# An antibody on a ferredoxin, one edit at a time

The target is a ferredoxin from the Bacteroidota/Chlorobiota group. Ferredoxins are small iron-sulfur proteins that carry electrons.

Target sequence: MALMITEECINCGACEPECPNTAIYEGGKNWTLFGETYAPLHDSLYYIVPDKCTECVGFHEEPQCAAVCPVDCCVADPNFPETQEELLAKKDSLEADKK

The binder is an antibody Fv, a heavy and a light variable domain. H: and L: mark its chains, and residues without a prefix belong to the target. Numbering is sequential along each chain, not an antibody scheme.

Starting binder: VH: EVKLEESGGGLVQPGGSMKLSCAASGFTFSDRFMDWVRQSPEKGLEWVAEIKSKISNYATNYAESVKGRFTISRDDSRSVVYLQMNNLKPEDTGIYYCTGGKLEYWGQGTTLTVSS VL: DIVLTQSPASLAVSLGQRATISCRASESLFGSRVNMLNWFQQKAGQPPKFLIYAANDLKSGVPARFSGSGSGTDFSLIIHPVEEDDTAVYFCQQKRGETYTFGGGTKLEIK

Predicted complex (target, then binder):
């Protein structure tokens, strides 16, 4: 299940550098994947791109954004349920495309 | 409205056991880390234990002073967090607060007294 | 564990004046863009109440007369102007890594 950032976000930015897939963006900033640019998912708060979020599966024992968030606003996204196998496949896809 | 209500405190002899419960409502319990923090006049505020959410694999952490004696657990279907306390010592005496959301939400506390 | 040392242990301040409470950490609390230091207020007979996240971010509903400053190892909680309702014990708290620690507290009295 991908993670999401809730309305409790204080825009501190602590989570962004902790994401191994660069899935976290400042509000209002476009995001990119596979050489394409997409509109921001939120206008004013940091946000997590589901297509880039592996829940840190394959990198860490737990999601690093949830660990570092000072207000506990990085939570499971009920709209993006994913199995362990799906998350590992996503990780491989994201890594293969980097080259 | 967020509510955290602790129960299970009381008087216990040294070496005894006690289990605290904390019933939670008013927030999505399964999304939040939960903690126990205790307070005494002599030691002030002292963090005791943390249990993380399901997405973080329910990982637990303990203060060194309670490691091996205390066990934190949770039941997301009932929105309850527990603290099992074994081999209690007089130094464990204090007010035990249930907290959630990385110490954002606090209950009123339940008092544990460990004395012969 | 990271030790937090608060000073002074107690402080008496006149209404409308400035109160400054210090917290020093044994190691830097700066991580991942923010300082991992929080401030709490505890009034008599009540649980602690969260005031400030990440050194200087006020929790929603906290009056603007509260502010936080500092970075690395040296931090301050500032209350200006001080009001009668501010009588409490104030704690700094850190979570850098897996354990939480609290300062010893600073008692603020209004004289």
């Amino acid at each position: 299940m991908a993670l999401m950032i809730t309305e409790e976000c204080i825009n501190c930015g602590a989570c962004e550098p902790e994401c191994p897939n660069t899935a976290i963006y400042e509000g209002g900033k476009n995001w990119t994947l596979f050489g394409e640019t997409y509109a921001p998912l939120h206008d004013s708060l940091y946000y997590i791109v589901p297509d880039k979020c592996t829940e840190c599966v394959g990198f860490h024992e737990e999601p690093q954004c949830a660990a570092v968030c000072p207000v506990d606003c990085c939570v499971a996204d009920p709209n993006f349920p994913e199995t362990q196998e799906e998350l590992l496949a996503k990780k491989d896809s994201l890594e293969a495309d980097k080259k | 409205e967020v509510k955290l209500e602790e129960s299970g405190g009381g008087l216990v002899q040294p070496g005894g056991s006690m289990k605290l419960s904390c019933a939670a409502s008013g927030f999505t319990f399964s999304d939040r880390f939960m903690d126990w923090v205790r307070q005494s006049p002599e030691k002030g505020l002292e963090w005791v234990a943390e249990i993380k959410s399901k997405i973080s694999n329910y990982a637990t952490n303990y203060a060194e002073s309670v490691k091996g004696r205390f066990t934190i657990s949770r039941d997301d279907s009932r929105s309850v967090v527990y603290l099992q306390m074994n081999n209690l010592k007089p130094e464990d005496t204090g007010i035990y607060y249930c907290t959630g959301g990385k110490l954002e939400y606090w209950g009123q506390g339940t008092t544990l007294t460990v004395s012969s | 564990d990271i030790v937090l040392t608060q000073s002074p242990a107690s402080l008496a301040v006149s209404l409308g004046q400035r109160a400054t409470i210090s917290c020093r950490a044994s190691e830097s609390l700066f991580g991942s863009r923010v300082n991992m230091l929080n401030w709490f207020q505890q009034k008599a007979g009540q649980p602690p109440k969260f005031l400030i996240y990440a050194a200087n971010d006020l929790k929603s509903g906290v009056p603007a007369r509260f502010s936080g400053s500092g970075s690395g190892t040296d931090f301050s909680l500032i209350i200006h102007p001080v009001e009668e309702d501010d009588t409490a014990v104030y704690f700094c708290q850190q979570k850098r890594g897996e354990t939480y620690t609290f300062g010893g507290g600073t008692k603020l009295e209004i004289k």

Every structure and every binding result here is computed; nothing was measured in a lab.

## The site

The antibody sits over a surface of loops, short strands and helix ends. Acidic side chains (E8, E16, E18, E55, E61, E62, D72) lie among small or nonpolar residues such as A14, A66, V71 and V75. In the starting model, H:K52 forms a salt bridge with E62 and L:R33 another with E16. Between them, H:F33 packs against A66, and H:K102 hydrogen-bonds to the backbone of A66, A67 and C69. Each mutant below is compared with the best design so far, the template.

## The heavy-chain loops

H:D31→N changes a CDR-H1 residue that packs against V75. The edit removes a negative charge and keeps nearly the same shape. This mutant is predicted to diminish binding, so D31 stays. The model gives no reliable placement for the new complex, and the old contact alone doesn't explain the loss.

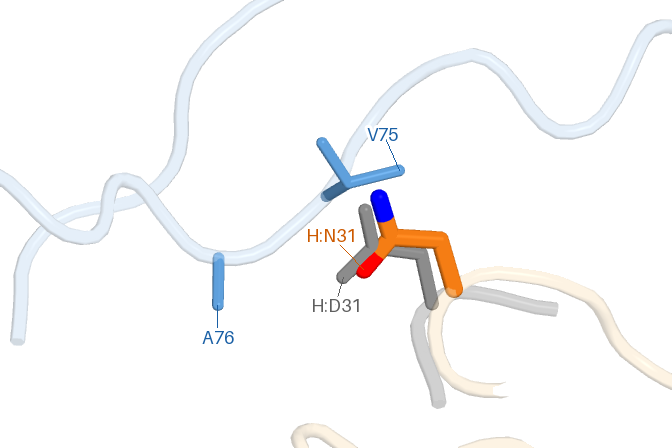
Close-up of H:D31→N near V75 and A76, with the old side chain in gray, the new one in orange and the target in blue. In every panel, a dashed line is a polar contact in that particular model; the description keeps to bonds found in a majority of the models.

H:S56→I is in CDR-H2, where the small serine makes only marginal contact with E62, P63 and A66. Binding is predicted to diminish greatly, and the serine is kept. No trustworthy pose shows what isoleucine does; a likely problem is a bulkier, nonpolar side chain beside the charged E62.

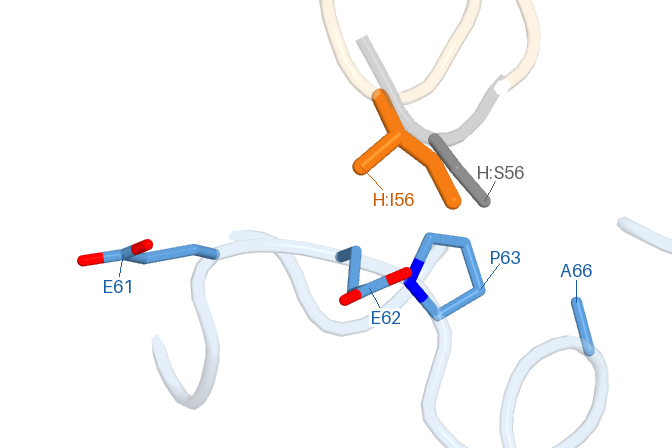
Close-up of H:S56→I, laid onto the earlier design's pose, with E61, E62, P63 and A66.

H:E104→L swaps an acid for a nonpolar side chain in CDR-H3, where the glutamate has only slight contact with V71. Predicted binding is essentially unchanged, and the template keeps E104. The leucine finds no steady partner on the target. Elsewhere, L:V34 gains packing on A14 while L:R33 loses its hydrogen bond to Y46.

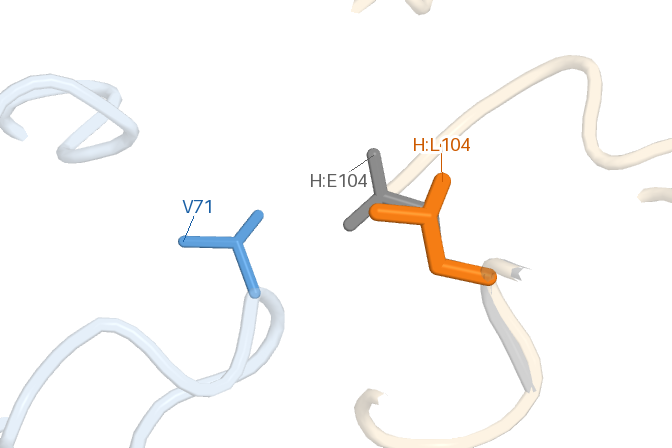
Close-up of H:E104→L beside V71.

## CDR-L1 beside E16 and E18

L:S32→M replaces a small polar residue that packs on A14 and E18 and hydrogen-bonds to E18. The mutant is predicted to diminish binding severely, and S32 remains. Its pose is too uncertain to read, but methionine is larger and can't replace serine's side-chain hydrogen bond, which may be the cause.

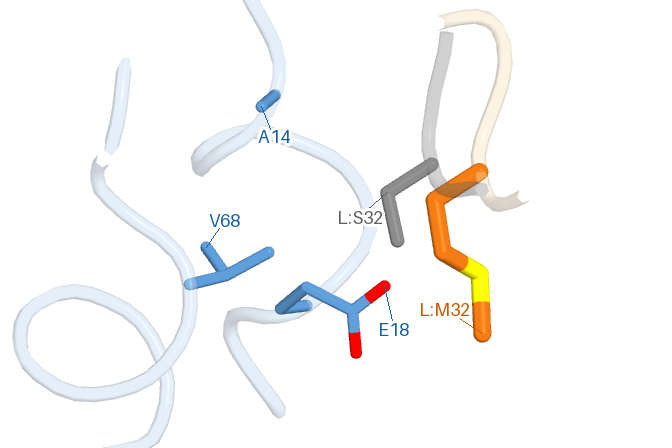
Close-up of L:S32→M, laid onto the earlier design's pose, with A14, E18 and V68.

L:R33→G strips away a whole side chain. The arginine packs on G13 and E16, forms the salt bridge with E16 and hydrogen-bonds to Y46. Without it, a large drop in binding is predicted, and the template is unchanged. No confident model of the mutant emerges; the lost positive charge opposite E16 is the likeliest reason.

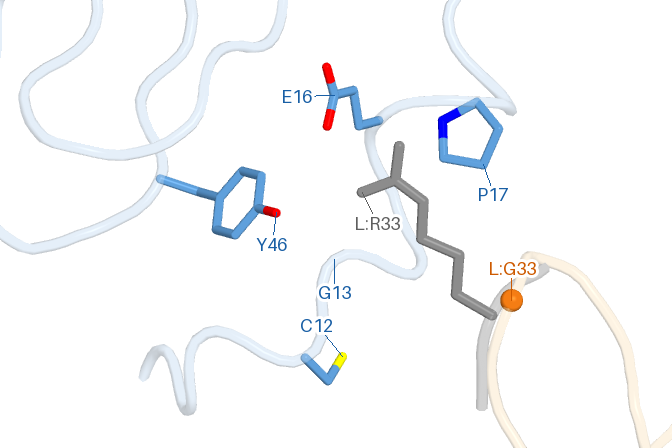
Close-up of L:R33→G with C12, G13, E16, P17 and Y46.

## Charge and packing across both chains

H:K52→R/H:G101→R/L:K95→H/L:E98→K makes four changes together. H:K52 holds E62, H:G101 has only marginal contact with D72, and neither light-chain residue touches the target steadily. Together the edits are predicted to boost binding, and all four enter the template. H:R52 keeps the salt bridge, H:R101 packs on E8 and D72 and hydrogen-bonds to the backbone of V71, and L:H95 packs on P70. L:K98 still touches nothing steadily. Added positive charge near E8 and D72 plausibly helps, but this mutant can't show which edit matters.

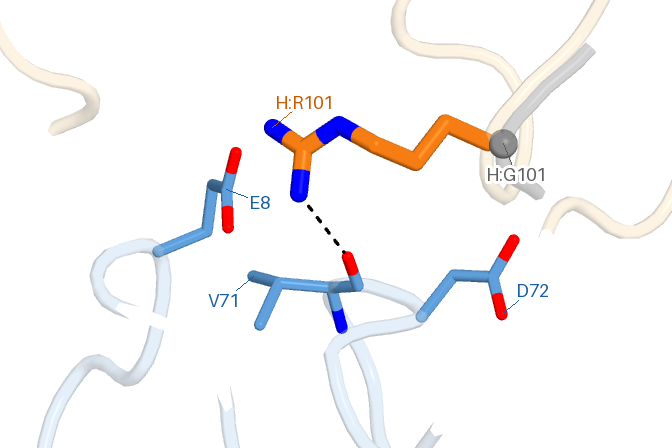
Close-up of H:G101→R with E8, V71 and D72.

L:V34→I enlarges a nonpolar CDR-L1 side chain that packs on C12 and A14. This edit is also predicted to boost binding and is carried forward. Isoleucine keeps both contacts and adds P70, so the gain probably reflects fuller nonpolar packing.

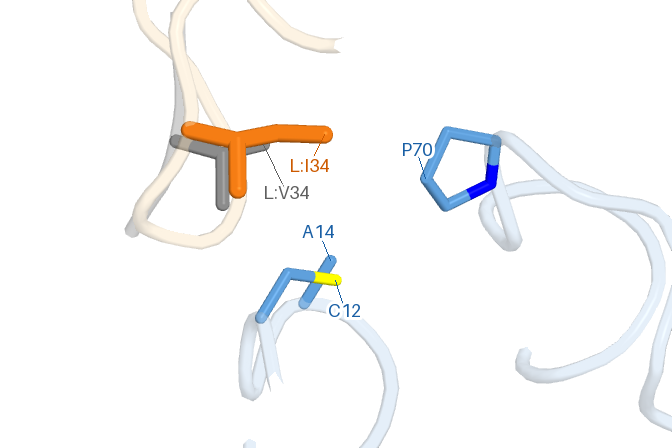
Close-up of L:V34→I with C12, A14 and P70.

H:I55→N/H:S56→Y/L:R33→S/L:Y53→L touches both sides of the interface. H:I55 packs on L3, E55 and A76, H:S56 has marginal contacts, L:R33 pairs with E16, and L:Y53 packs on I10 and V71. The combination is predicted to diminish binding greatly, and none of it is kept. With no dependable pose, blame can't be divided, though losing the arginine's charge is a plausible contributor, given the result for L:R33→G.

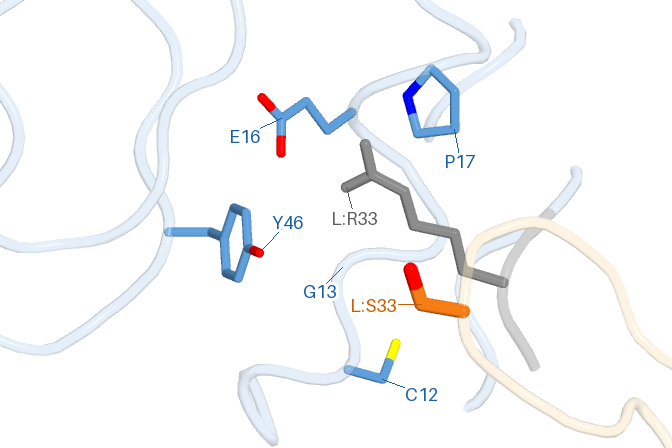
Close-up of L:R33→S with C12, G13, E16, P17 and Y46.

## CDR-H2 and CDR-H3

H:S53→P alters a CDR-H2 residue with no steady target contact. The mutant is predicted to boost binding, and proline joins the template. It touches nothing on the target either, and H:F33 even loses packing on A67, so the contacts don't explain the gain.

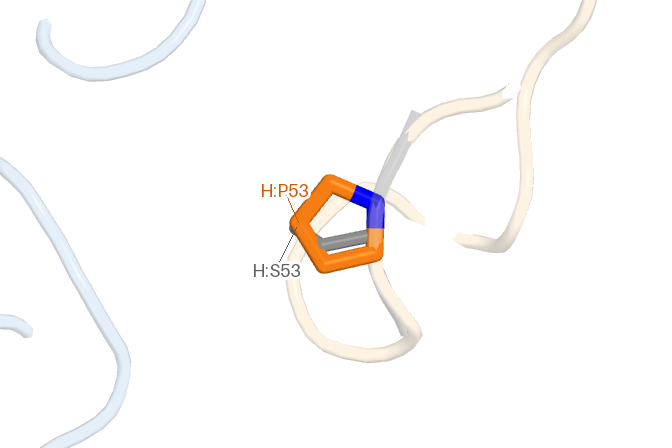
Close-up of H:S53→P, where no target residue is close enough to be drawn.

H:E104→L returns, now on a template carrying the edits accepted since it was first tried. As before, the glutamate only grazes V71. Here the edit is predicted to boost binding, and leucine is adopted. This time it packs on V71, a sensible match of nonpolar surfaces, while H:R101 gains a salt bridge with E8. Which earlier edit makes the difference is not isolated.

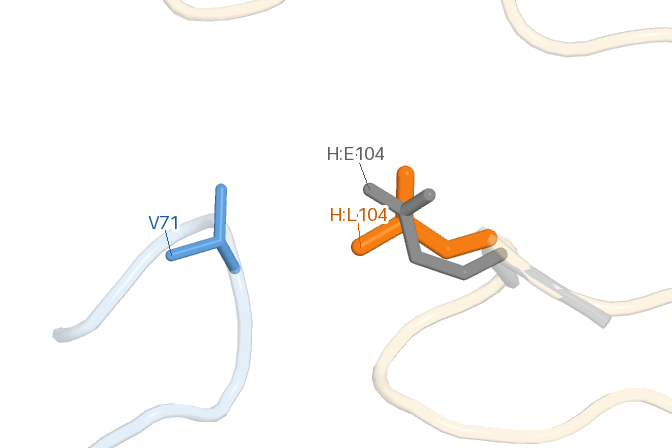
Close-up of H:E104→L beside V71, in the updated template.

H:R101→L tests the arginine that packs on E8 and D72, bridges to E8 and hydrogen-bonds to the backbone of V71. Binding is predicted to diminish, so R101 stays. Leucine still packs on E8 and D72, but can't supply the charge or the hydrogen bond, and that probably outweighs new contacts from H:R32 to T6 and V75.

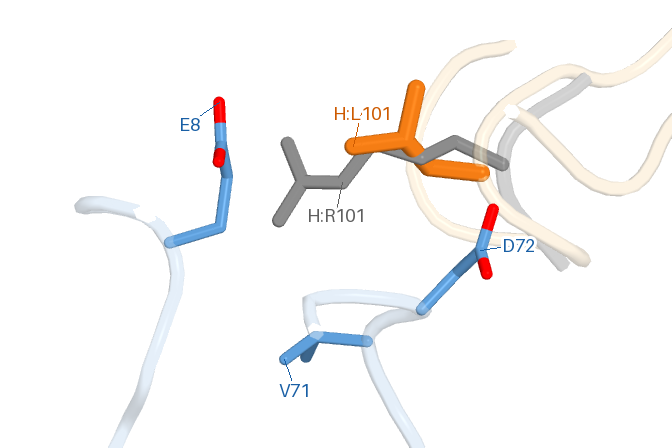
Close-up of H:R101→L with E8, V71 and D72.

## Between the two chains

L:I34→N puts a polar side chain where isoleucine packs on C12, A14 and P70. The mutant is predicted to diminish binding, and isoleucine is retained. Asparagine hydrogen-bonds to the backbone of C12 and A14, yet packs only on A14; the lost nonpolar contact appears to cost more than those bonds return.

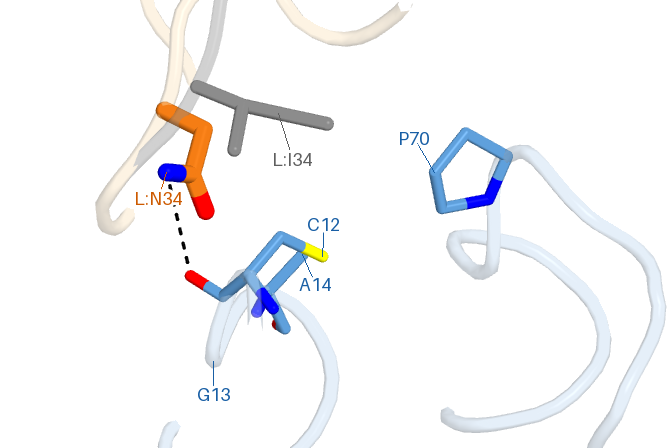
Close-up of L:I34→N with C12, G13, A14 and P70.

H:F33→A/H:R52→I/H:K102→N/L:I34→V trims four contact residues. H:F33 packs on A66 and D72, H:R52 bridges to E62, H:K102 hydrogen-bonds to the backbone of A66, A67 and C69, and L:I34 fills the space by C12, A14 and P70. A severe loss of binding is predicted, and the template stands. The pose is unreliable and the edits can't be separated, but two positive charges facing an acidic surface are gone.

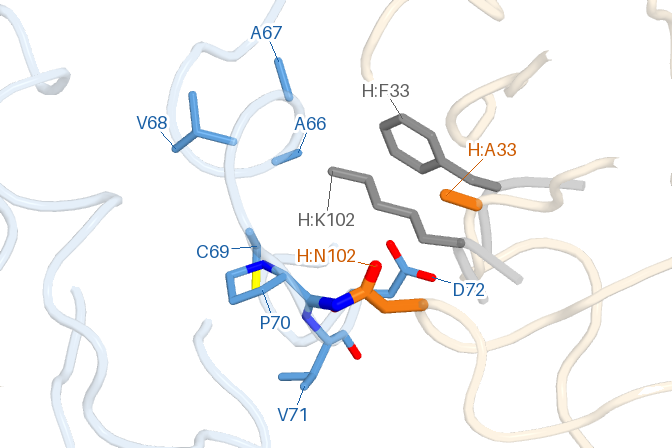
Close-up of H:K102→N and H:F33→A with A66, A67, V68, C69, P70, V71 and D72.

H:F33→L isolates one of those positions, exchanging an aromatic ring for a smaller nonpolar side chain. It too is predicted to diminish binding greatly, and F33 is kept. The residue's backbone hydrogen bond to D72 survives, but its packing on A66 and D72 doesn't, and H:K102 also loses contacts with both. Leucine apparently can't replace the broad ring.

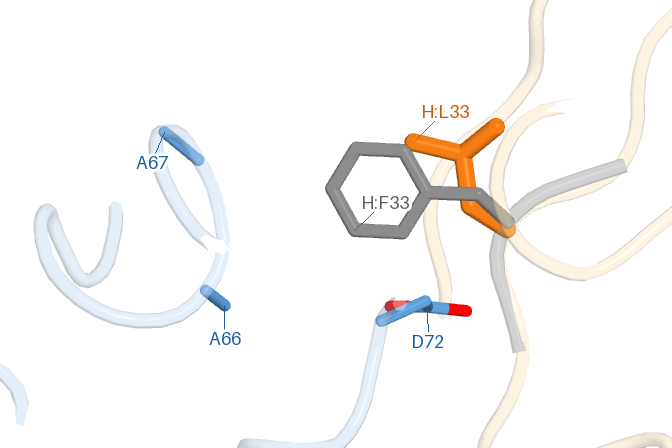
Close-up of H:F33→L with A66, A67 and D72.

## Charge at the edges

H:R101→E reverses the charge of the residue that bridges to E8. Binding is predicted to diminish greatly, and arginine remains. The new glutamate sits close to E8, where like charges should repel, and H:L104 loses its packing on V71.

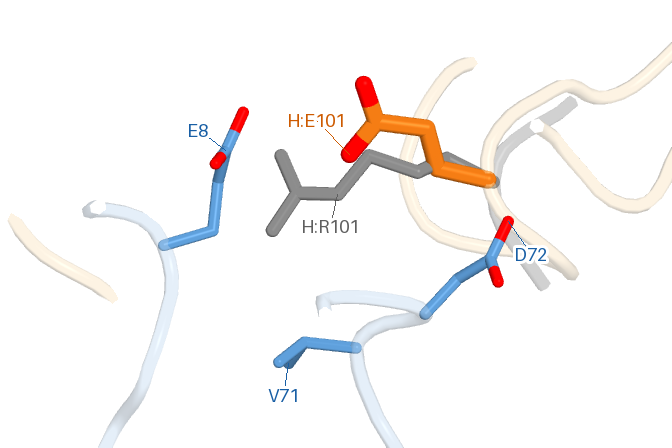
Close-up of H:R101→E with E8, V71 and D72.

H:D31→Y/H:R52→Y/L:S32→I/L:R33→Q changes four contact residues. H:D31 packs on V75, H:R52 bridges to E62, L:S32 packs on A14 and hydrogen-bonds to E18, and L:R33 bridges to E16. The mutant is predicted to diminish binding greatly, and the template is untouched. No clear pose separates the effects; the loss of both salt bridges is a reasonable suspect.

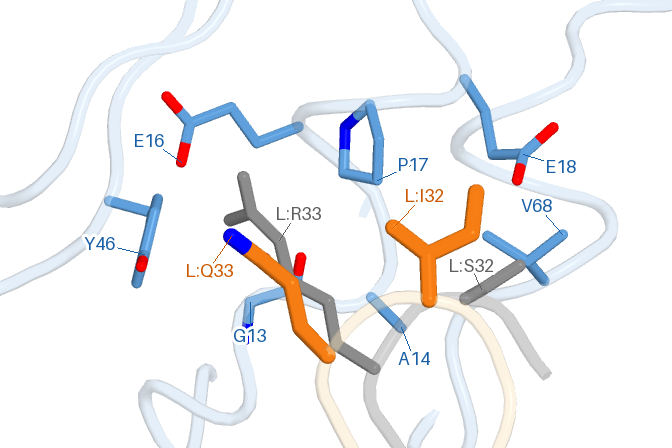
Close-up of L:R33→Q and L:S32→I with G13, A14, E16, P17, E18, Y46 and V68.

## The finished design

The best design carries H:K52→R, H:S53→P, H:G101→R, H:E104→L, L:V34→I, L:K95→H and L:E98→K. It is predicted to bind far better than the start, with a confidently modelled interface.

Final binder: VH: EVKLEESGGGLVQPGGSMKLSCAASGFTFSDRFMDWVRQSPEKGLEWVAEIRPKISNYATNYAESVKGRFTISRDDSRSVVYLQMNNLKPEDTGIYYCTGRKLLYWGQGTTLTVSS VL: DIVLTQSPASLAVSLGQRATISCRASESLFGSRINMLNWFQQKAGQPPKFLIYAANDLKSGVPARFSGSGSGTDFSLIIHPVEEDDTAVYFCQQHRGKTYTFGGGTKLEIK

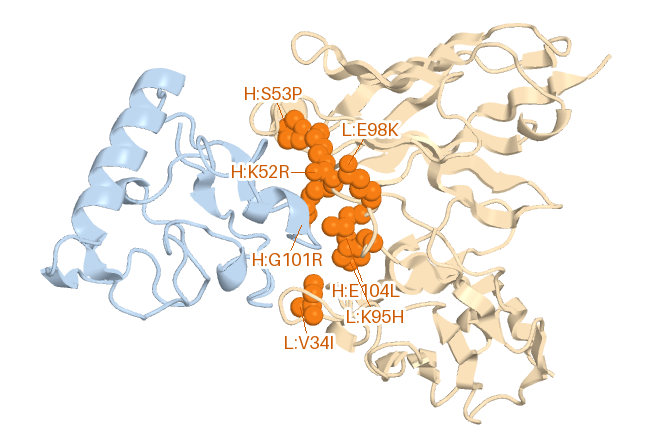
The whole final complex, with the target in pale blue, the binder in pale orange and the side chains that differ from the start as orange spheres.

## What this target wants from a binder

The predictions favor positive charge facing the target's acids. Arginine at L:33 answers E16, and arginine at H:101 answers E8; at H:101, a neutral leucine is predicted to be worse and a glutamate worse still. Lysine or arginine at H:52 can pair with E62, though that position was never tested alone.

Between these charges, the predictions favor snug nonpolar packing: phenylalanine at H:33 over A66, isoleucine at L:34 against C12, A14 and P70, and leucine at H:104 on V71, although the benefit of that leucine depends on the rest of the design. H:K102 is worth keeping for its backbone hydrogen bonds, but its importance is inferred only from a combined mutant.

Small serines suit H:56 and L:32, where larger nonpolar side chains are predicted to hurt. Aspartate is favored at H:31 and proline at H:53, for reasons the contacts leave open. The histidine at L:95 and lysine at L:98 arrived with other edits, so their own value is unknown. Above all, avoid removing the arginines that face E8 and E16, or placing negative charge near E8.